Q: What surface does the binder cover on DNA endonuclease V from Acionnavirus monteraybay? Here are the starting sequences.

Target: MTQTQFNFFPTHMFWKFPAVNAKEFISAVNKCSENEIDNTIFKWGSDCVIDRIPLKWEDWMQLMSPNLEYLSKDIGKSFKFIMYDPWISYYKRGHYQEMHDHMMQDLACVFFANSGEGFSRFIFSDRYNVTLNTPIKQLIGYKNVLNVDYAAGDIIFFPGHQLHHVTSHESDVVRKTFACNLAIDVV

Starting minibinder: MLTDRHRAMLEAAKDPATRRQFYEQNMSRLLRDHGLDIDDDADFERLIELAEREEPPVFPVDPRDRR

Modelled complex:
């Protein structure tokens, strides 16, 4: 059988898996409290409404290590991760994050500490944002957006240049995420 | 000692277009712990000096270095 279908850009991807240590990771996120919120140093997302807790890599690197090891094995190439300071985001009812990317970062990481009815969706968007509705798009299932189907304990990694946003939260249960950026040092 | 990639990230973050997002996302504790205002020129120069002394963790850890 001759191959007739070819991909334009077959390596444009992200990673999602249940965190290796999800229960421990969730417990650690839940130990943080509203008293640790510091929005005075998070001015880069002025179009968003989110409460954020700044964190230190020293306190969280042990929780990240098994997940980075898992991802490294899945990629299967020789390189190193460099982990920067993480943060926790609290999404209360009506809170949201505007469409953005992480610019120069190699990878972004998000850990979803909880989920539930009415929770914000995490959405990737195609940077080209083709808006024309044509029959071919319907036929082949082409979409300019991808809703990440996450559950509590899932962790994702995606390229820093990938556009994403978080929709308005429609629940009275506070949505909690842990995030950090990673640099990739290819030896 | 800085890795080549971390050094490249710090150099790129000197650009006014990228510096706020980089430091507020990646090294927010430097801003918080030292009370620095990234919009103040003197504070930004100090922020660069502090960031150059940071040793973000590298993964995977070389087993020979864990003694």
């Amino acid at each position: 059988m001759t191959q007739t279908q070819f991909n334009f850009f077959p390596t444009h991807m992200f990673w999602k898996f249940p965190a290796v240590n999800a229960k421990e990771f969730i417990s650690a996120v839940n130990k943080c409290s509203e008293n640790e919120i510091d929005n005075t140093i998070f001015k880069w997302g002025s179009d968003c409404v989110i409460d954020r807790i700044p964190l230190k890599w020293e306190d969280w690197m042990q929780l990240m290590s098994p997940n980075l090891e898992y991802l490294s094995k899945d990629i299967g190439k020789s390189f190193k991760f460099i982990m920067y300071d993480p943060w926790i985001s609290y999404y209360k009812r009506g809170h949201y994050q505007e469409m953005h990317d992480h610019m120069m970062q190699d990878l972004a990481c998000v850990f979803f500490a909880n989920s539930g009815e009415g929770f914000s969706r995490f959405i990737f968007s195609d940077r080209y944002n083709v808006t024309l509705n044509t029959p071919i798009k319907q036929l082949i299932g082409y979409k300019n957006v991808l809703n990440v189907d996450y559950a509590a304990g899932d962790i994702i990694f995606f390229p820093g240049h990938q556009l994403h946003h978080v929709t308005s939260h429609e629940s009275d249960v506070v949505r909690k995420t842990f995030a950090c950026n990673l640099a990739i040092d290819v030896v | 000692m800085l890795t080549d990639r971390h050094r490249a990230m710090l150099e790129a973050a000197k650009d006014p277009a990228t510096r706020r997002q980089f430091y507020e996302q990646n090294m927010s504790r430097l801003l918080r712990d030292h009370g620095l205002d990234i919009d103040d020129d003197a504070d930004f120069e100090r922020l660069i000096e502090l960031a150059e002394r940071e040793e973000p963790p590298v993964f995977p850890v070389d087993p020979r270095d864990r003694r």

A: It covers a broad patch of strands, loops and helices. The binder's first helix lies against target I82, Y84, M104 and D106, its second against the loop from I41 to W44, and its third near K56 and D85. A short binder strand pairs with the target's backbone at F81. Every structure and every judgment of binding here is computed, not measured.

Q: The first trial is Q25T, in the binder's second helix. Is it a stronger or a weaker candidate?

A: Neither; predicted binding is about the same. Glutamine rests against target W44, W87 and H102 and hydrogen-bonds to N181. Threonine keeps only the tryptophan contacts, which suggests that a smaller side chain can do without the rest. The starting design remains the baseline.

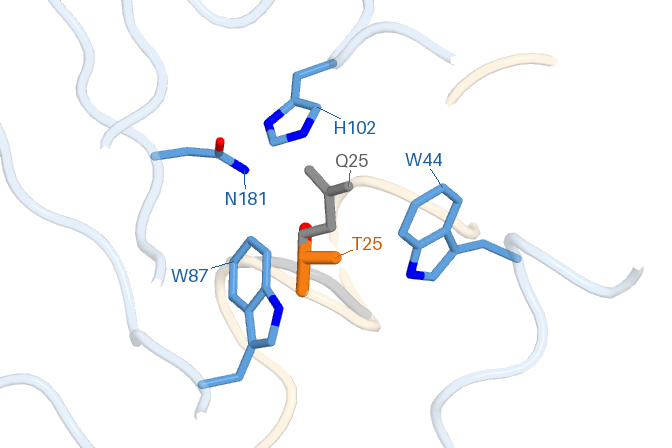
Q25T beside target W44, W87, H102 and N181, with the old side chain gray, the new one orange and target residues blue. Here and below, any dashes link polar atoms that lie close in one sampled model; some don't hold up in repeat predictions, and the text doesn't count them.

Q: How does E55L, in the loop before the binder's strand, rank against the baseline?

A: Above it, in the predictions. Glutamate only grazes target W57, and leucine makes no lasting contact, so local contacts don't explain the gain. Elsewhere, binder L2 settles against target K80, F81 and I82, while binder T3 and R5 give up some packing. The benefit may be indirect. E55L joins the baseline.

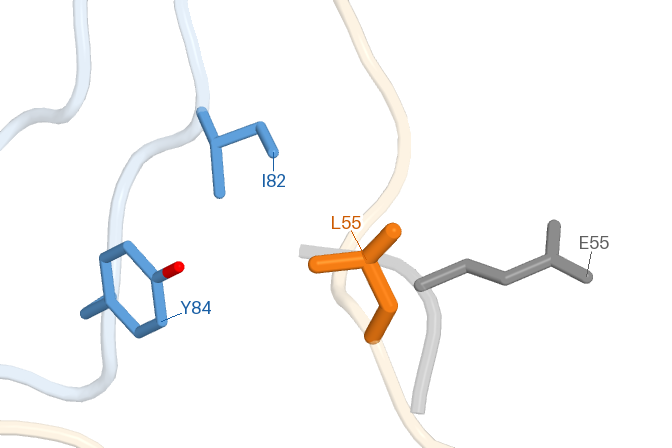
E55L near target I82 and Y84, with the old binder laid onto the new pose.

Q: What's the verdict on T18P, in the loop after the binder's first helix?

A: Very unfavourable for predicted binding. Threonine sits against target M103, whereas the variant has no reliable placement on the target. Proline restricts the backbone and lacks an amide hydrogen, so it may distort the approach to the second helix.

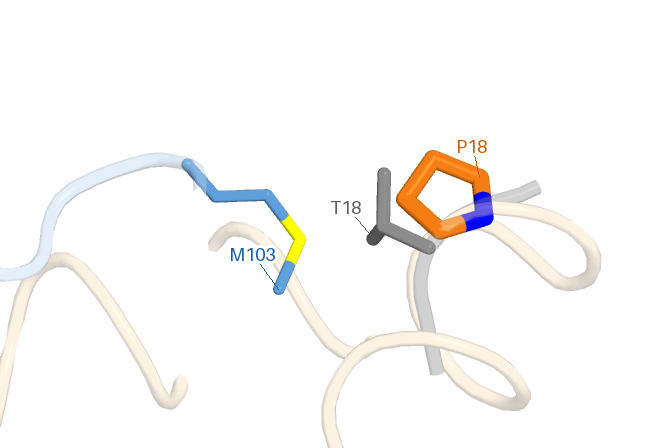
T18P overlaid on the earlier pose, beside target M103.

Q: True or false: R5A, in the binder's first helix, would favor binding.

A: False; predicted binding is far weaker. Arginine forms a salt bridge with target D106 and a hydrogen bond to the backbone of M104. Alanine can supply neither, and no convincing pose emerges. That charged contact probably helps anchor the helix.

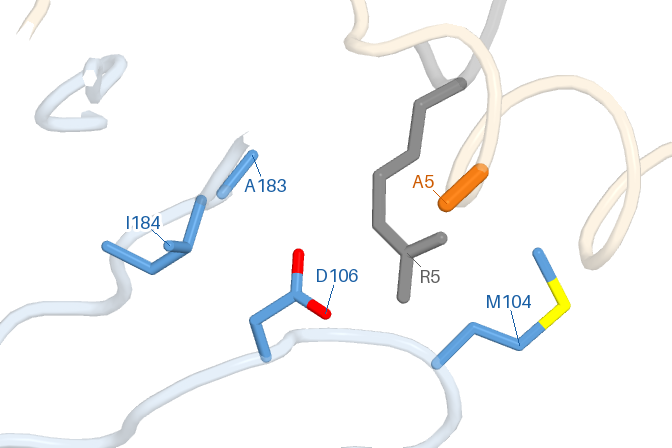
R5A overlaid on the earlier pose, with target M104, D106, A183 and I184.

Q: True or false: Q21M, in the binder's second helix, strengthens binding.

A: False; modelled binding drops sharply. Glutamine fits against target W44 and M103 and hydrogen-bonds to the backbone of D101. Methionine keeps no stable contact, the binder shifts, and binder E24 loses its hold on target W44. The two side chains are similar in size, so the polar tip is probably what matters.

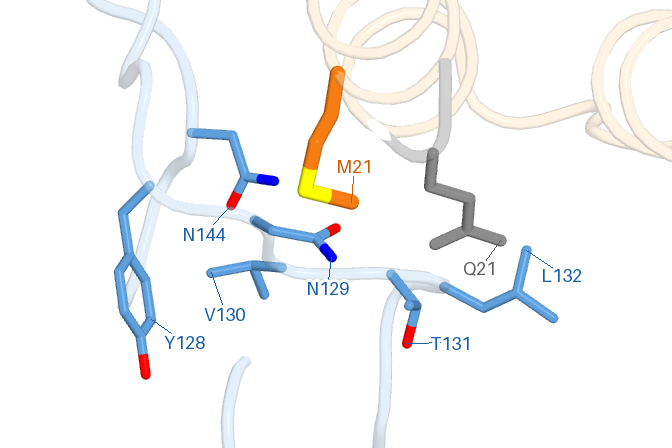
Q21M with the old binder laid onto the new pose, near target Y128 through L132 and N144.

Q: Does H6N, in the binder's first helix, improve binding, or is it a liability?

A: It's a serious predicted liability. Histidine both leans on target Y84 and hydrogen-bonds to it; with asparagine, the binding arrangement becomes uncertain. Asparagine can still form hydrogen bonds, so the ring's reach and flat face may be the missing features.

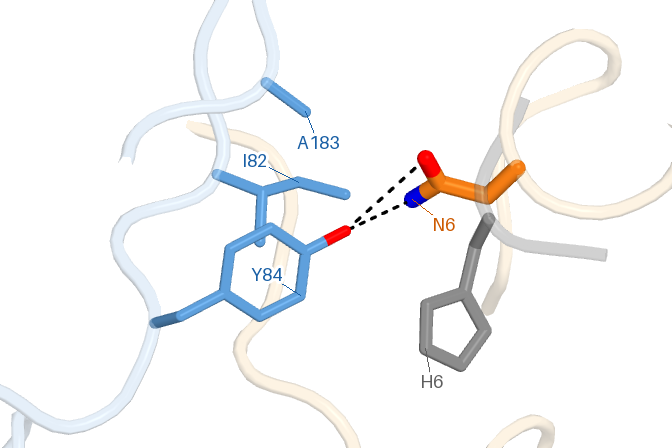
H6N beside target I82, Y84 and A183.

Q: Is R29H, in the binder's third helix, a stronger or a weaker candidate?

A: Much weaker, the predictions suggest. Arginine forms salt bridges with target E58 and D85. Histidine loses these, though it still touches K56 and D85, keeps the backbone hydrogen bond to D85 and adds another. Binder A12, T18 and R20 also lose contacts. This swap alone cannot separate the effect of charge from that of shape.

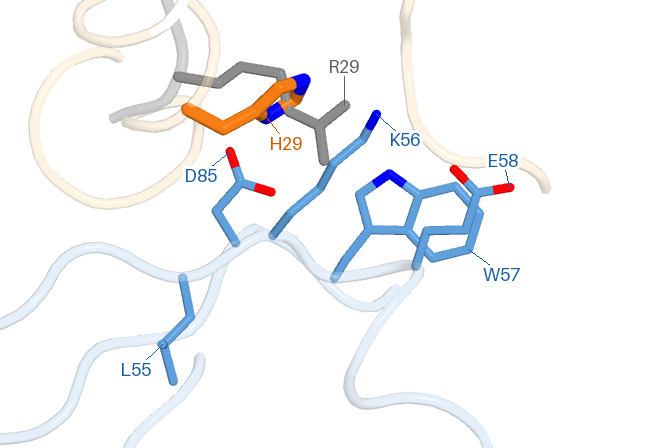
R29H beside target K56, W57, E58 and D85.

Q: Where does E24M, in the binder's second helix, rank?

A: Far below the baseline in predicted binding. Glutamate nestles along the target loop from I41 to W44, hydrogen-bonding to the backbone of K43 and W44. The methionine variant finds no dependable pose. A carboxylate is well suited to backbone amide hydrogens, and a greasy side chain probably leaves them unsatisfied.

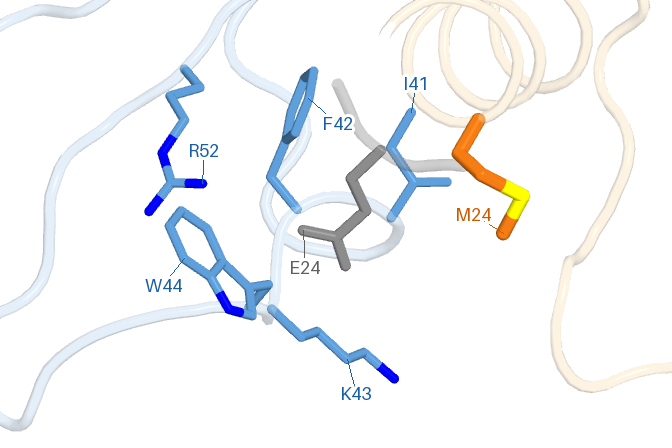
E24M overlaid on the earlier pose, with target I41 through W44 and R52.

Q: What's the verdict on R5V, back in the binder's first helix?

A: Unfavourable, with much weaker binding expected. Valine merely brushes target I82, Y84 and A183, and arginine's bonds to D106 and M104 are gone. Binder M9 and N26 also lose contacts with target Q105. As with alanine, a short nonpolar side chain seems unable to replace a long, positive one.

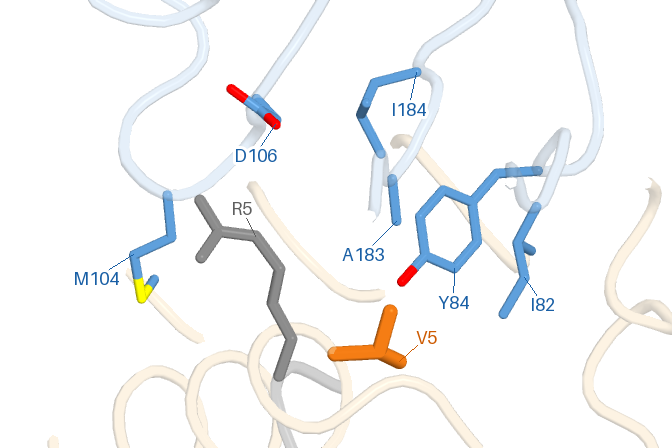
R5V among target I82, Y84, M104, D106 and A183.

Q: True or false: R29V, in the binder's third helix, would favor binding.

A: True, according to the predictions. Valine retains the packing on target K56 and D85 and the backbone hydrogen bond to D85, without arginine's salt bridges. Binder F22 gains contact with target M104 and binder R32 moves from P54 to I41, while binder D33 loses its salt bridge to K56.

Lost charge alone therefore cannot explain the histidine result. A compact nonpolar side chain may simply sit better here than a polar ring. The baseline now carries E55L and R29V.

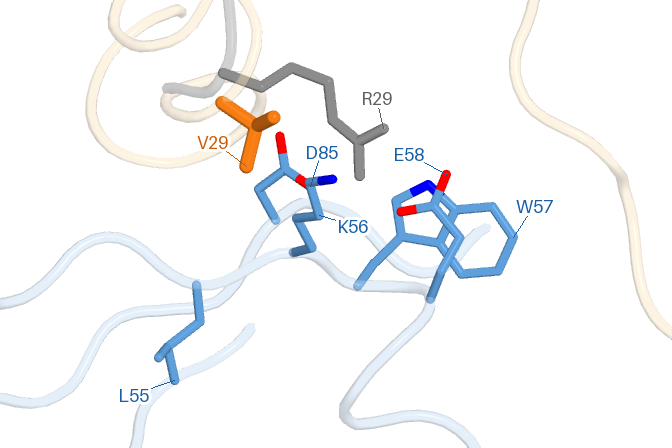
R29V beside target K56, W57, E58 and D85.

Q: True or false: Q25H, in the binder's second helix, strengthens binding.

A: False; computed binding is far poorer. In this baseline, glutamine lies against target W87 and H102 while its backbone hydrogen-bonds to N181. Histidine yields no trustworthy pose. Since threonine is tolerated in the starting design, a rigid ring may be too bulky here.

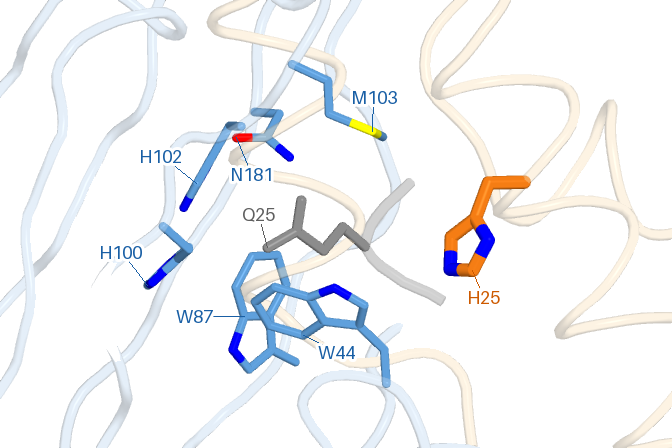
Q25H overlaid on the earlier pose, with target W44, W87, H102 and N181.

Q: Is Q25Y, at the same position, an improvement or a liability?

A: A major liability, as modelled. Glutamine's fit against target W87 and H102 again gives way to an unresolved pose. Tyrosine is larger still, which supports the idea of limited room. Aromatic neighbors do not guarantee space for another ring.

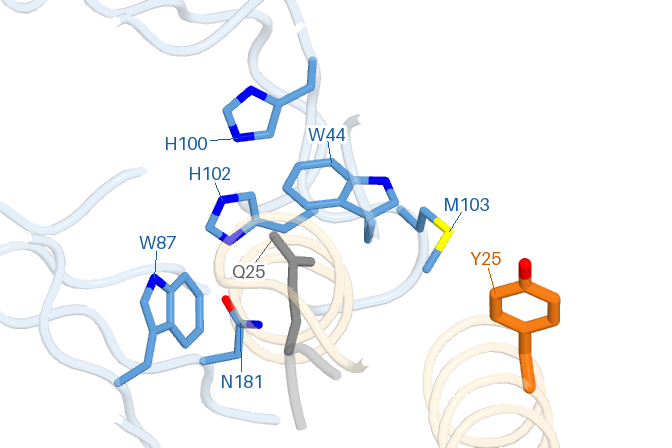
Q25Y overlaid on the earlier pose, with target W44, W87, H102 and N181.

Q: Would E24R, in the binder's second helix, make a stronger or a weaker candidate?

A: A far weaker one, by prediction. Arginine only skims target I41 and F42, losing glutamate's hydrogen bonds to the K43 and W44 backbone. Its tip donates hydrogen bonds where an acceptor seems needed, and it may also be repelled by K43.

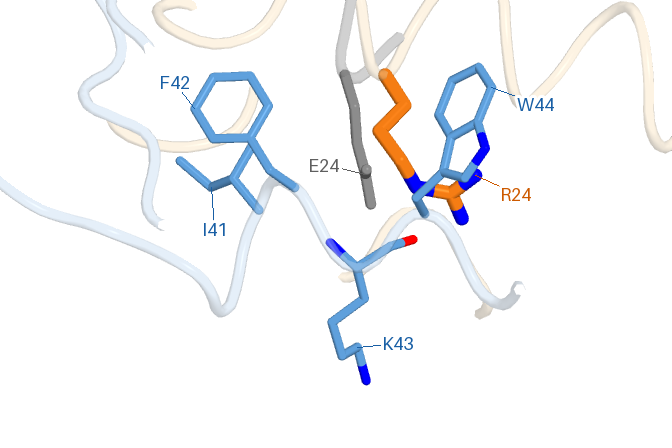
E24R beside target I41, F42, K43 and W44.

Q: How does F59Q, on the binder's strand, rank against the baseline?

A: Far below it, as computed. Phenylalanine lies against target W57, M61 and F81. Glutamine keeps the backbone pairing with F81 and still touches M61 and F81, but loses W57. Pairing alone seems insufficient; this hydrophobic patch probably needs a large nonpolar side chain over it.

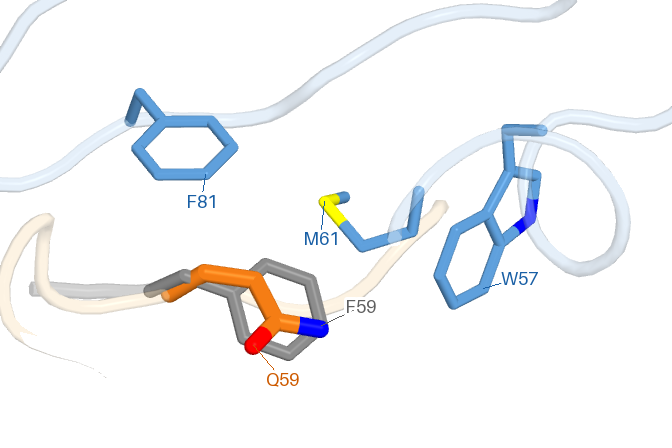
F59Q beside target W57, M61 and F81.

Q: And the verdict on F59D?

A: Strongly unfavourable for predicted binding. Aspartate holds none of phenylalanine's contacts, not even the backbone pairing with target F81, and binder A12 and F22 come off target M104. Burying a short, charged side chain against a greasy patch is costly, which may explain why it lets go.

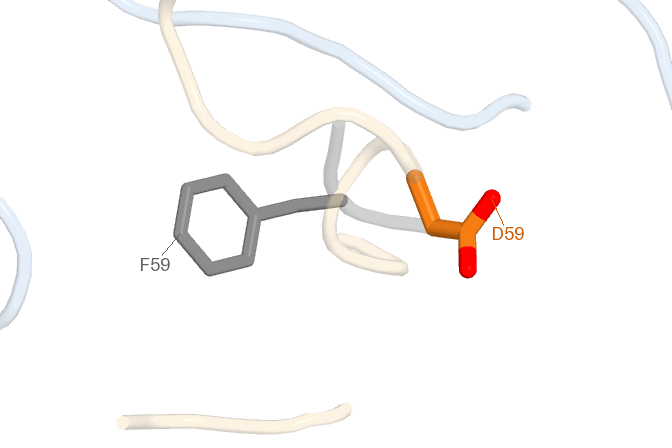
F59D with the old binder laid onto the new pose, and no target residue near enough to draw.

Q: True or false: relative to the baseline, E24Q in the binder's second helix would favor binding.

A: False; it is expected to weaken binding greatly. Glutamine touches target I41 and hydrogen-bonds to its backbone, but loses glutamate's bonds to K43 and W44. The shapes are nearly identical, so this result, alongside methionine and arginine, points to the carboxylate itself.

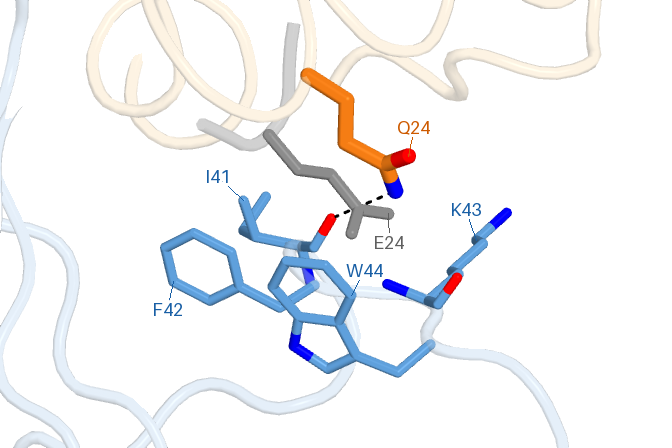
E24Q beside target I41, F42, K43 and W44.

Q: True or false: R20E, also in the binder's second helix, strengthens binding.

A: False; predicted binding falls steeply. Arginine rests on target K43 and W44, despite sharing the lysine's positive charge. Glutamate might seem a better partner, yet no credible pose results. The contacts leave the cause open, though arginine's long side chain against the tryptophan may outweigh the repulsion.

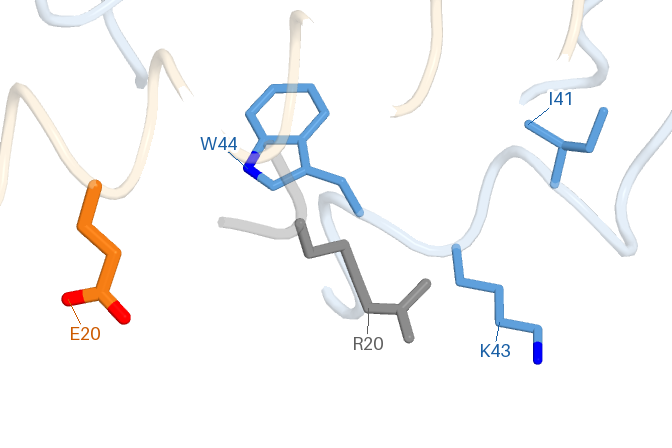
R20E overlaid on the earlier pose, with target I41, K43 and W44.

Q: Which design comes out best overall?

A: The one carrying E55L and R29V. It is predicted to bind better than the starting design, and its interface is modelled with confidence.

Final minibinder: MLTDRHRAMLEAAKDPATRRQFYEQNMSVLLRDHGLDIDDDADFERLIELAERELPPVFPVDPRDRR

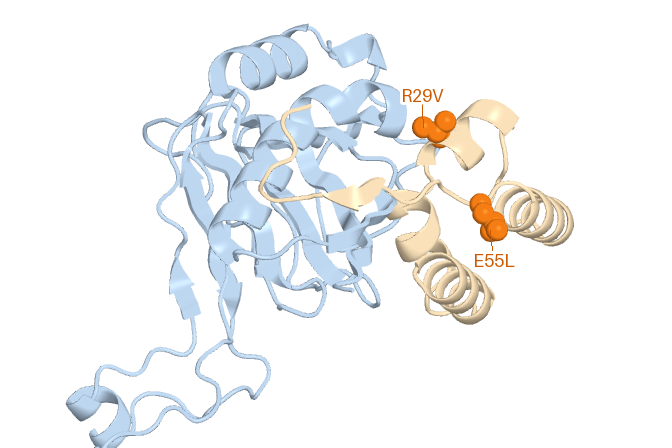
The final complex, with the target pale blue, the binder pale orange and the side chains changed by E55L and R29V as orange spheres.

Q: What does this target want from a binder?

A: The predictions favor precise polar contacts along the binder's first two helices: a long positive side chain at position 5 for target D106, histidine at 6 against Y84, glutamine at 21 for the D101 backbone, and glutamate at 24 for the K43 and W44 backbone. They also favor keeping arginine at 20 beside target W44, and phenylalanine at 59 over W57, M61 and F81.

There is more freedom at binder position 25, where glutamine and threonine fare alike, and at 29, where compact valine does best. Leucine is preferred at 55, apparently indirectly.

The predictions argue against rings at binder positions 25 and 29, proline at 18, short nonpolar side chains at 5, and polar or charged ones at 59. Even mild-looking swaps at 6, 21 and 24 are costly, as is reversing the charge at 20 just because a target lysine sits nearby.